Interviewer: What is the target, and which sequences does the work start from?

Designer: The target is the bacterial enzyme FabG, 3-oxoacyl-[acyl-carrier-protein] reductase, which carries out a reduction step in fatty acid synthesis. The sequence may be one domain of it. The binder is a nanobody, and both chains are numbered sequentially.

Interviewer: For reference, here are both.
Target sequence: MEKQLDGYVAIVTGSTKGIGKAIAKDFAMKGADVVVIGTNKERAEKVVKELEQLGSKSFYKILDVSDFDAVHQAMDKVLQKMGKIDILVNNAGITKDNLLMKMSE
Starting nanobody: EVQLQASGGGLVQPGGSLRLSCAASGIDTLILLMSWYRQAPGKQREVVATINVLGSTKYQDSVEGRFTISRDMAKNTVYLQMNSLKPEDTAVYFCNAKTGFGSGGDYWGQGTQVTVSS

Here is the predicted structure of the unmutated complex.
Amino acid sequence: MEKQLDGYVAIVTGSTKGIGKAIAKDFAMKGADVVVIGTNKERAEKVVKELEQLGSKSFYKILDVSDFDAVHQAMDKVLQKMGKIDILVNNAGITKDNLLMKMSE
Amino acid sequence: EVQLQASGGGLVQPGGSLRLSCAASGIDTLILLMSWYRQAPGKQREVVATINVLGSTKYQDSVEGRFTISRDMAKNTVYLQMNSLKPEDTAVYFCNAKTGFGSGGDYWGQGTQVTVSS
Repeated sequence: MEKQLDGYVAIVTGSTKGIGKAIAKDFAMKGADVVVIGTNKERAEKVVKELEQLGSKSFYKILDVSDFDAVHQAMDKVLQKMGKIDILVNNAGITKDNLLMKMSE
Repeated sequence: EVQLQASGGGLVQPGGSLRLSCAASGIDTLILLMSWYRQAPGKQREVVATINVLGSTKYQDSVEGRFTISRDMAKNTVYLQMNSLKPEDTAVYFCNAKTGFGSGGDYWGQGTQVTVSS
């Protein structure tokens, strides 16, 4: 069965709980490989395991999204490890524009 | 072919405002970092403001509180709102876009002249 997001790499910030976690799980169910971003290691590890059970090649980064330099380094690591970034959902943003999507297609 | 098109410069009196814009075309990957730089005659090019892919911003001390960087992700366009302009803000302003770190893409726009004079 071919999934809608098969072969996509997605980053979801604020994805260790709440709406962000729900988005990450939906993407994984649709075939995406999902990078989990949060500030709590235990919650992030748990979410990655859930995404892997859904078939996602997932990992996490502990990251304060307000830390300019840390964001820079994390994105570089994602590119090195995954080769690309297709979807970015900024659920944890420091502004009131909390849900941004950028598609590479 | 990647192009960064900067516009919005001009002549303005002290205390005035200008809004610069820079549209990036030919880039079909995620832009990780967009910045405004400036270069005054006889001086080195310096970073003025930077915005990353998650919307976090960083400003040169001399412009913080007066300048605001923002971006439109859908249009790959970055803006610099310049308020309370001073003669020392006079420079050619350049936009920059980075799609990677190190060996990744690093693209520069044409400059746009900003002149603050009475």

Interviewer: What does the site look like?

Designer: It is a mostly greasy surface. Target helix residues F68, V71, M75 and L79 lie near strand residues L88 and M101 and loop residues V65, I85 and M103. Polar groups interrupt it: H72, D69, D76 and N90. The starting design has no placement on the target that the model is confident about. Nothing here was measured in a binding experiment; the structures and the effects of mutations all come from a structure prediction model.

Interviewer: Take L33D in CDR1 together with N52F in CDR2. What happens?

Designer: The old L33 and N52 have no reliable contacts to report. The design ranks worse, so the parent sequence stays. The new residues have no trustworthy placement either. D33 puts a charge where a greasy side chain was, which may hurt, but the pair can't be separated.

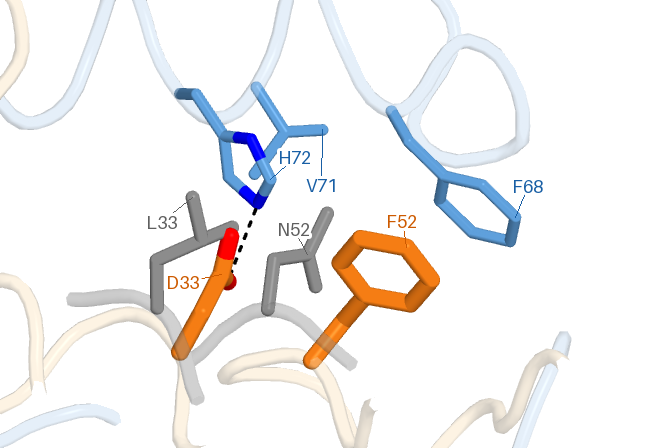
N52F and L33D near target residues F68, V71 and H72, with old side chains in gray, new ones in orange and the target's in blue. Only one of the repeated predictions is pictured each time, with dashes for its possible hydrogen bonds; the description keeps to bonds found in a majority of the models.

Interviewer: And L33V with I51V, one in CDR1 and one in CDR2?

Designer: Again, no dependable contacts exist for the old residues. The pair is predicted to be tolerated, ranking about level with the parent sequence, which is kept. Both mutations trim a greasy side chain slightly and keep its character, which may be why little changes.

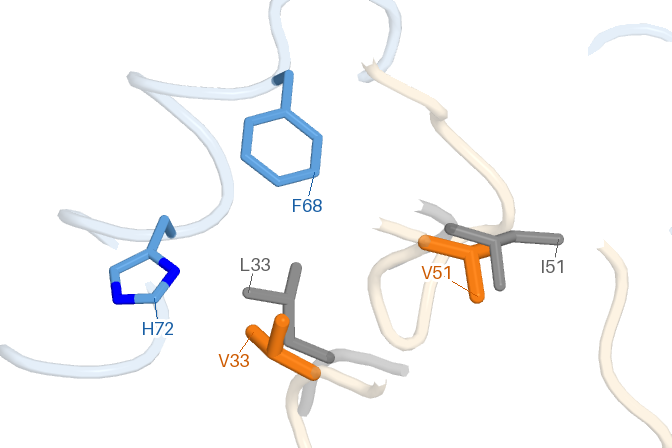
L33V and I51V, shown with target residues F68 and H72.

Interviewer: Next is L30W in CDR1 with N52V in CDR2.

Designer: L30 and N52 start without a confident placement. This design is disfavored by the calculation and is not carried forward. W30 and V52 gain no reliable contacts. W is much bulkier than L, and V gives up the polarity of N, but the model doesn't show which matters.

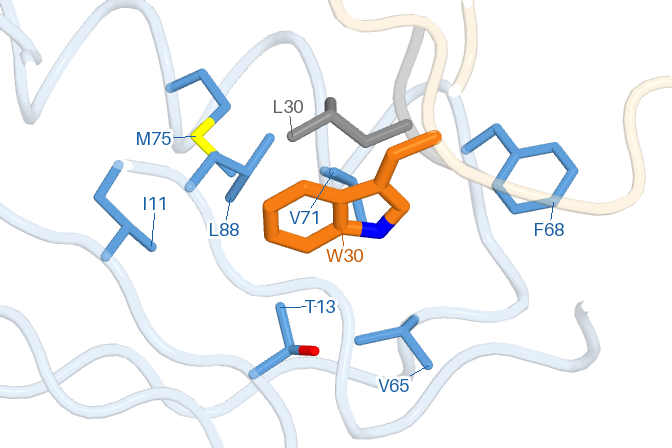
L30W, with the old binder laid onto the new pose, near target residues F68, V71, M75 and L88.

Interviewer: What about two acids, L30E in CDR1 and V53E in CDR2?

Designer: Both replace greasy residues whose contacts are unknown at this stage. The model predicts the pair to be harmful, and the parent sequence is unchanged. Neither E gets a confident position. Two negative charges in place of greasy side chains suit a largely greasy surface poorly, which is a plausible reason.

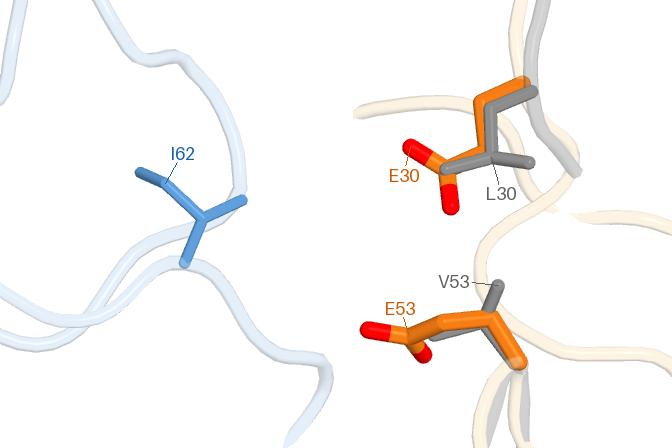
V53E and L30E, with the old binder laid onto the new pose, near target residue I62.

Interviewer: Suppose the side chains become aromatic instead: L32F in CDR1 and L54Y in CDR2.

Designer: L32 and L54 have no settled partners yet. The design is inferior by the score, so it is dropped. F32 and Y54 have no settled partners either. Both are larger than L, but without a reliable pose, a clash is only a guess.

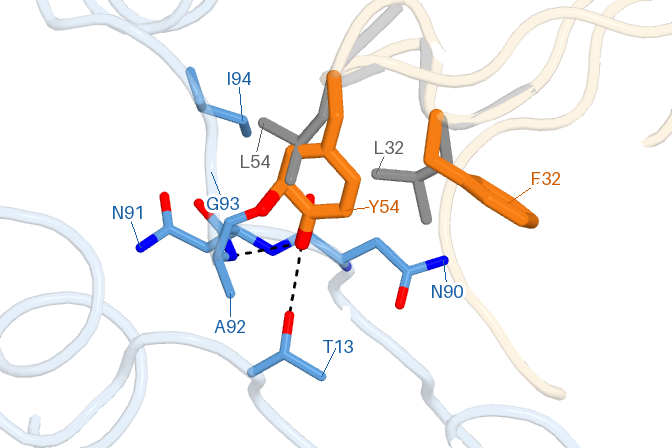
L54Y and L32F, with the old binder laid onto the new pose, near target residues T13, N90, N91 and I94.

Interviewer: The same two positions, now L32Q and L54D?

Designer: The starting point is the same, with no contacts to lean on. This pair also ranks worse, and the parent sequence stands. No confident contacts appear. Both mutations swap grease for polarity, and D adds a charge, so a poor match to the greasy surface is a reasonable inference for the pair.

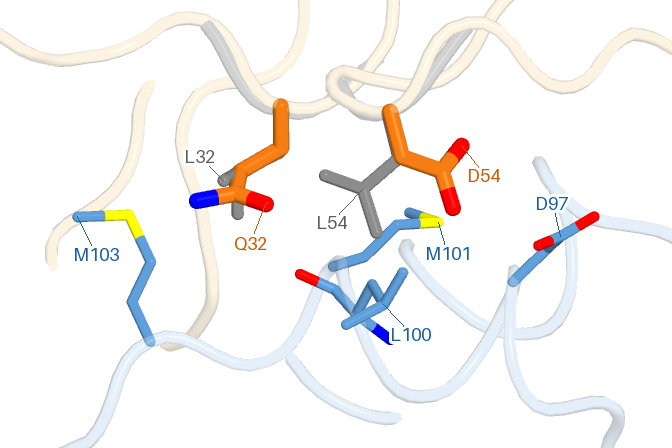
L54D and L32Q, with the old binder laid onto the new pose, near target residues D97, L100, M101 and M103.

Interviewer: Then V53F beside L54G, both in CDR2.

Designer: One side chain grows and its neighbor disappears, again from residues without reliable contacts. The combination is predicted to be damaging and is set aside. Still no confident pose emerges. G54 has no side chain to bury, which may cost something, though F53 could be equally responsible.

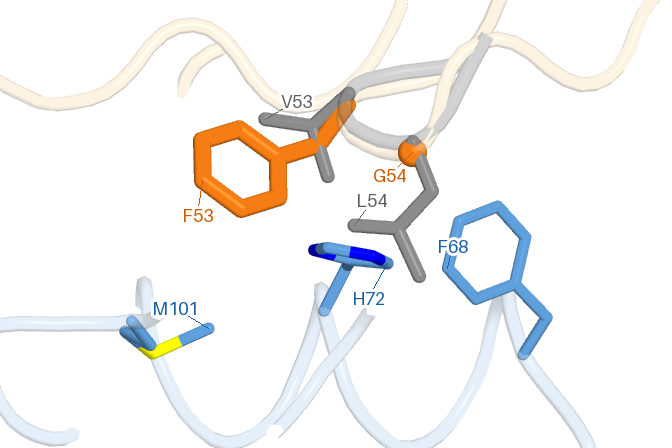
L54G and V53F, with the old binder laid onto the new pose, near target residues F68, H72 and M101.

Interviewer: Now a single mutation in CDR1, L30I.

Designer: L30 has no defined contact beforehand. L30I is favored by the calculation and becomes part of the parent sequence. The model now settles on a pose, with I30 against the target's I85, D86, I87 and M101. A greasy side chain fits such neighbors, but L is greasy too, so the contacts don't explain why I does better.

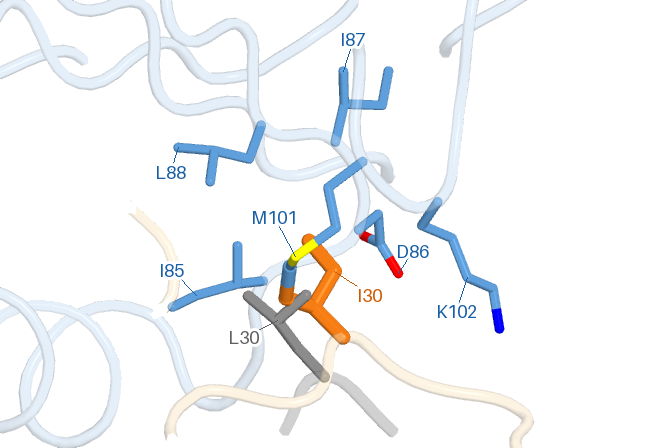
L30I near target residues I85, D86, I87 and M101.

Interviewer: With I30 in place, what do T50L and L54I do in CDR2?

Designer: Now there are contacts to compare. T50 rests on F68. L54 sits among T13, V65, V71, M75, L88 and N90, and its backbone hydrogen-bonds to N90. The pair is predicted to be harmless, with no real gain, so it isn't adopted. L50 still touches F68. I54 keeps the backbone bond and contacts V65, V71, M75 and N90, but loses T13 and L88. Keeping a greasy side chain at 54 probably preserves most of the fit.

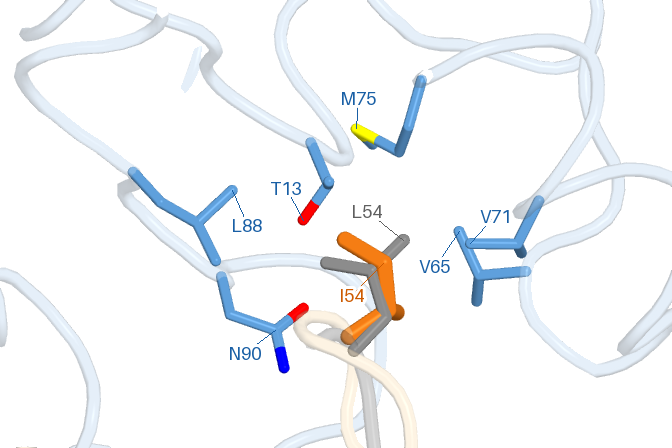
L54I among target residues T13, V65, V71, M75, L88 and N90.

Interviewer: How about V53I alone?

Designer: V53 packs against M75 and L88. Alone, V53I ranks worse, and V53 remains. The confident pose is lost, so I53 has no contacts to report. I is slightly larger than V, so crowding is possible, but the model doesn't show it.

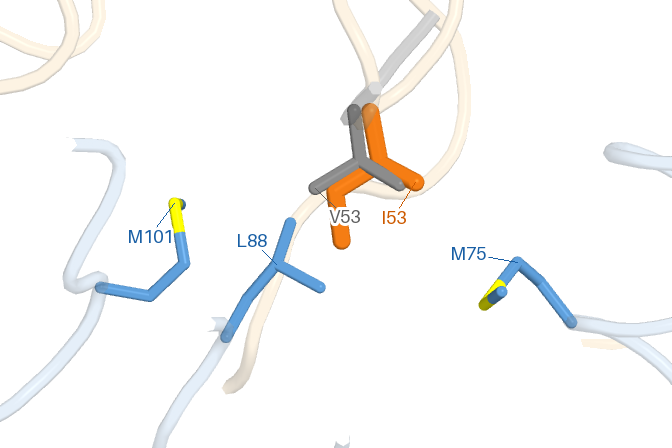
V53I near target residues M75, L88 and M101.

Interviewer: N52Q together with L54Y, then.

Designer: N52 touches F68 and V71, while L54 has the greasy surroundings and the backbone bond to N90 described earlier. The pair is predicted to be severely damaging, and the parent sequence is retained. Neither Q52 nor Y54 has a confident contact. Y is bulkier and more polar than L, which may suit that pocket badly, but Q52 can't be cleared of blame.

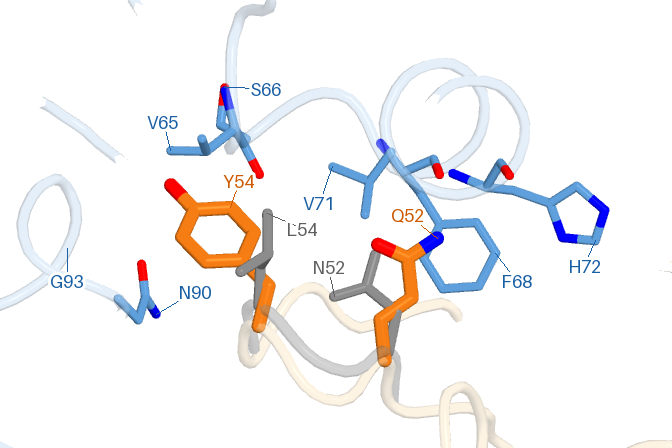
L54Y and N52Q, laid onto the earlier design's pose, near target residues V65, F68, V71 and N90.

Interviewer: V53I returns, this time with F101G in CDR3.

Designer: V53 still packs on M75 and L88, and F101 covers H72, M75 and D76. Together the mutations are superior by the score, and both are carried forward. The pose shifts: I53 meets L88 and M103, and the backbone of G101 hydrogen-bonds to D76. I30 gains L79 and M103 but loses I85. Since V53I alone did worse, removing the bulk of F101 may make room for it. F101G is never tested alone, so that stays an inference.

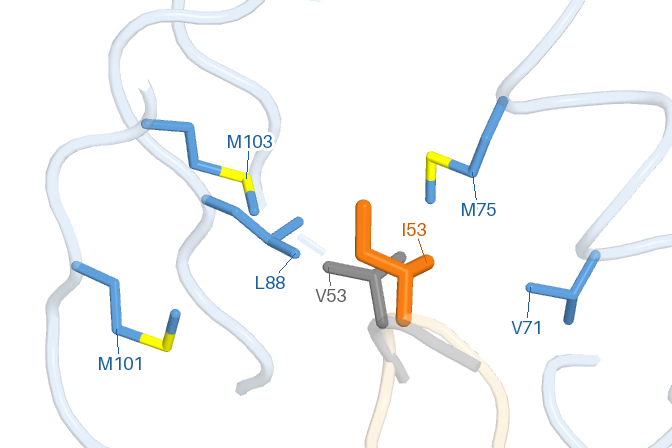
V53I near target residues M75, L88, M101 and M103.

Interviewer: What does I53D do to that new parent?

Designer: It replaces a side chain packed on L88 and M103. The calculation strongly disfavors it, and I53 stays. D53 has no confident contact. This mutation stands alone, so the loss belongs to it: a negative charge is probably a poor replacement for grease between L and M side chains.

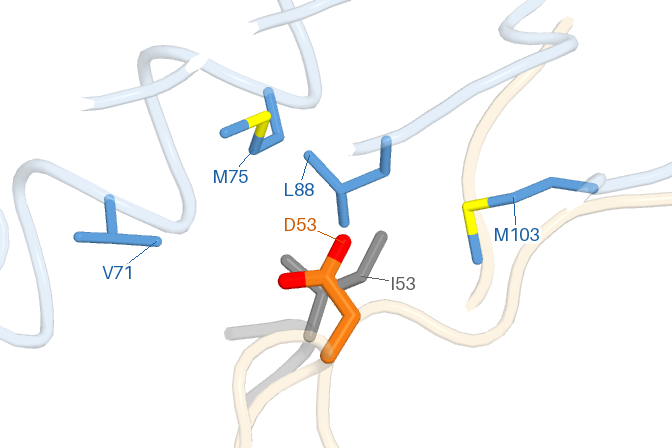
I53D, laid onto the earlier design's pose, near target residues V71, M75, L88 and M103.

Interviewer: D28T in CDR1 and S56V in CDR2 come next.

Designer: D28 only brushes E105, and S56 rests on F68. The design ranks far worse and is rejected. T28 has no steady contact, yet V56 touches both S66 and F68, so its local packing doesn't explain the drop. The pose moves: I30 loses L79 and M103, and L32 loses H72. Those losses fit the result, but their cause is unclear.

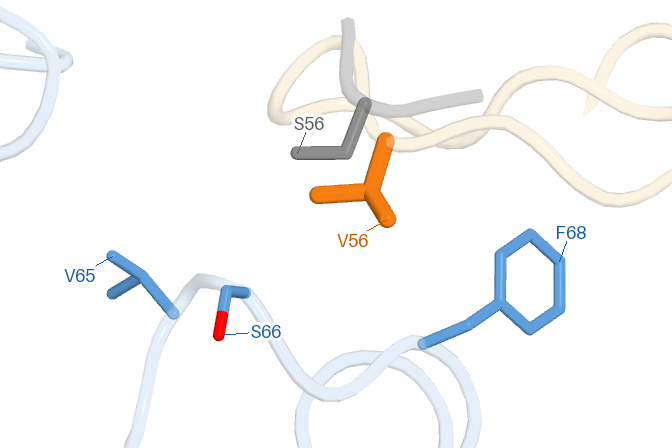
S56V near target residues V65, S66 and F68.

Interviewer: And L32V with G100A, in CDR1 and CDR3?

Designer: L32 packs on H72, M75, D76 and L79; G100 lies lightly against D76 and L79. The change is nearly neutral, so the parent sequence doesn't move. V32 keeps H72 and M75 only, while A100 makes light contact with all four. The pose shifts, with N52 gaining a hydrogen bond to the backbone of V65 while I30 and I53 lose M103. Gains and losses may roughly cancel.

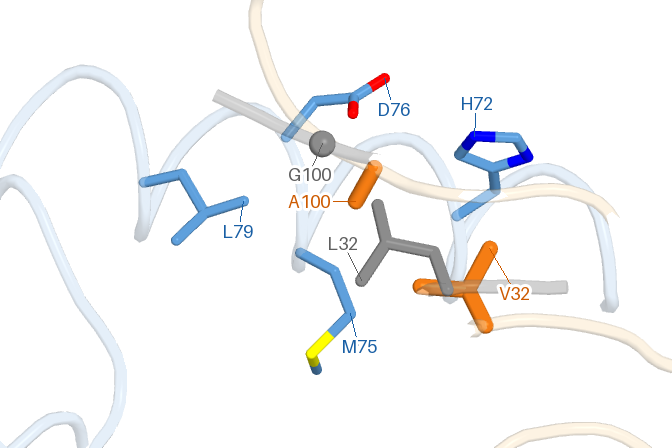
L32V and G100A near target residues H72, M75, D76 and L79.

Interviewer: D28T again, but now with S56Q.

Designer: The old contacts are the same: D28 grazes E105, and S56 sits on F68. This pair is predicted to be advantageous, and both mutations enter the parent sequence. T28 again has no steady partner. Q56 keeps F68, and its side chain hydrogen-bonds to the backbone of V65. Compared with the earlier D28T design, only residue 56 differs, so Q is favored over V there, plausibly because it can make that polar bond.

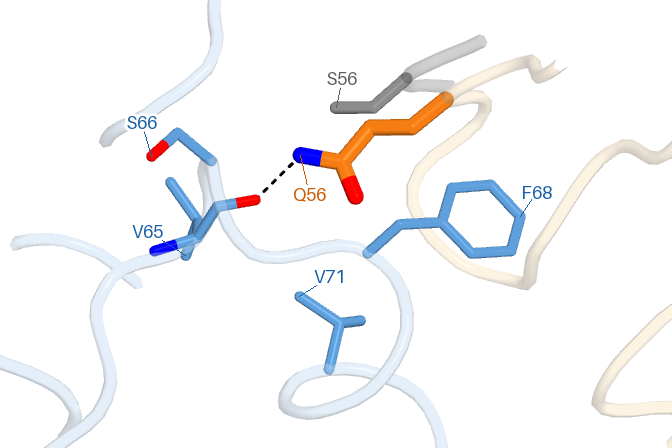
S56Q near target residues V65, S66, F68 and V71.

Interviewer: Finally in CDR1, T29G with L33T?

Designer: T29 has no steady contact, while L33 packs on F68 and H72. The design ranks better, and both mutations are kept. G29 still touches nothing steadily. T33 trades packing for a hydrogen bond to H72, and K98 now packs on H72 as well. The polar bond may repay the lost grease, though T29G could contribute too.

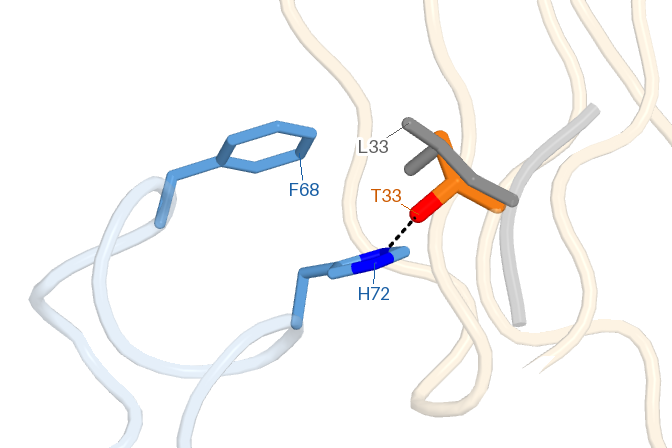
L33T near target residues F68 and H72.

Interviewer: Which design ends up on top?

Designer: This last one. It is predicted to be far better than the start and has a confident interface. It combines D28T, T29G, L30I, L33T, V53I, S56Q and F101G.
Final nanobody: EVQLQASGGGLVQPGGSLRLSCAASGITGIILTMSWYRQAPGKQREVVATINILGQTKYQDSVEGRFTISRDMAKNTVYLQMNSLKPEDTAVYFCNAKTGGGSGGDYWGQGTQVTVSS

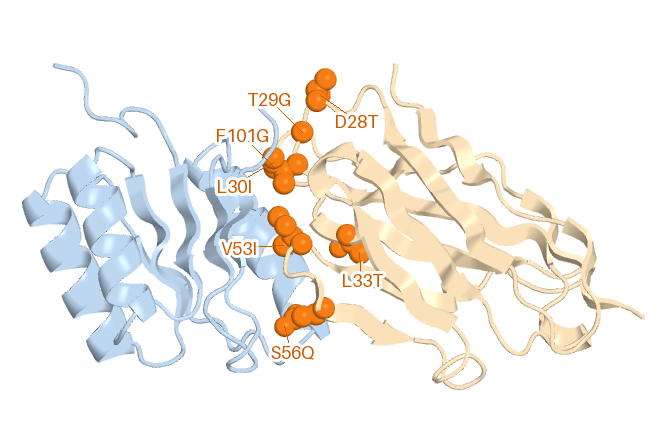
The whole final complex, with the target in pale blue, the binder in pale orange and the side chains that differ from the start as orange spheres.

Interviewer: So what does this target want from a binder?

Designer: The predictions favor a greasy core with a few well-placed polar bonds. I30, L32, I53 and L54 carry the core, meeting target residues such as L79, M75, L88, M103 and V71. At 30, I is favored over L. At 53, I appears to need a small residue at 101, where G101 also offers its backbone to D76. At 54, I is tolerated, whereas Y, D and G appear only in pairs that rank worse.

Around the core, polar groups help. Q56 bonds to the backbone of V65 while resting on F68, and T33 reaches H72. K58 forms a salt bridge with D69 and also packs on F68, a sensible charge match, though no design varies it. N52 rests on F68; F, V and Q there all come in pairs that do worse, so keeping N is the cautious choice.

Avoid acids in the core. D at 53 is the clear case; acids at 30, 33 and 54 also rank worse, but always with a partner mutation. And don't judge by local contact alone: V56 touches more of the target than S56 does, yet its design falls far behind.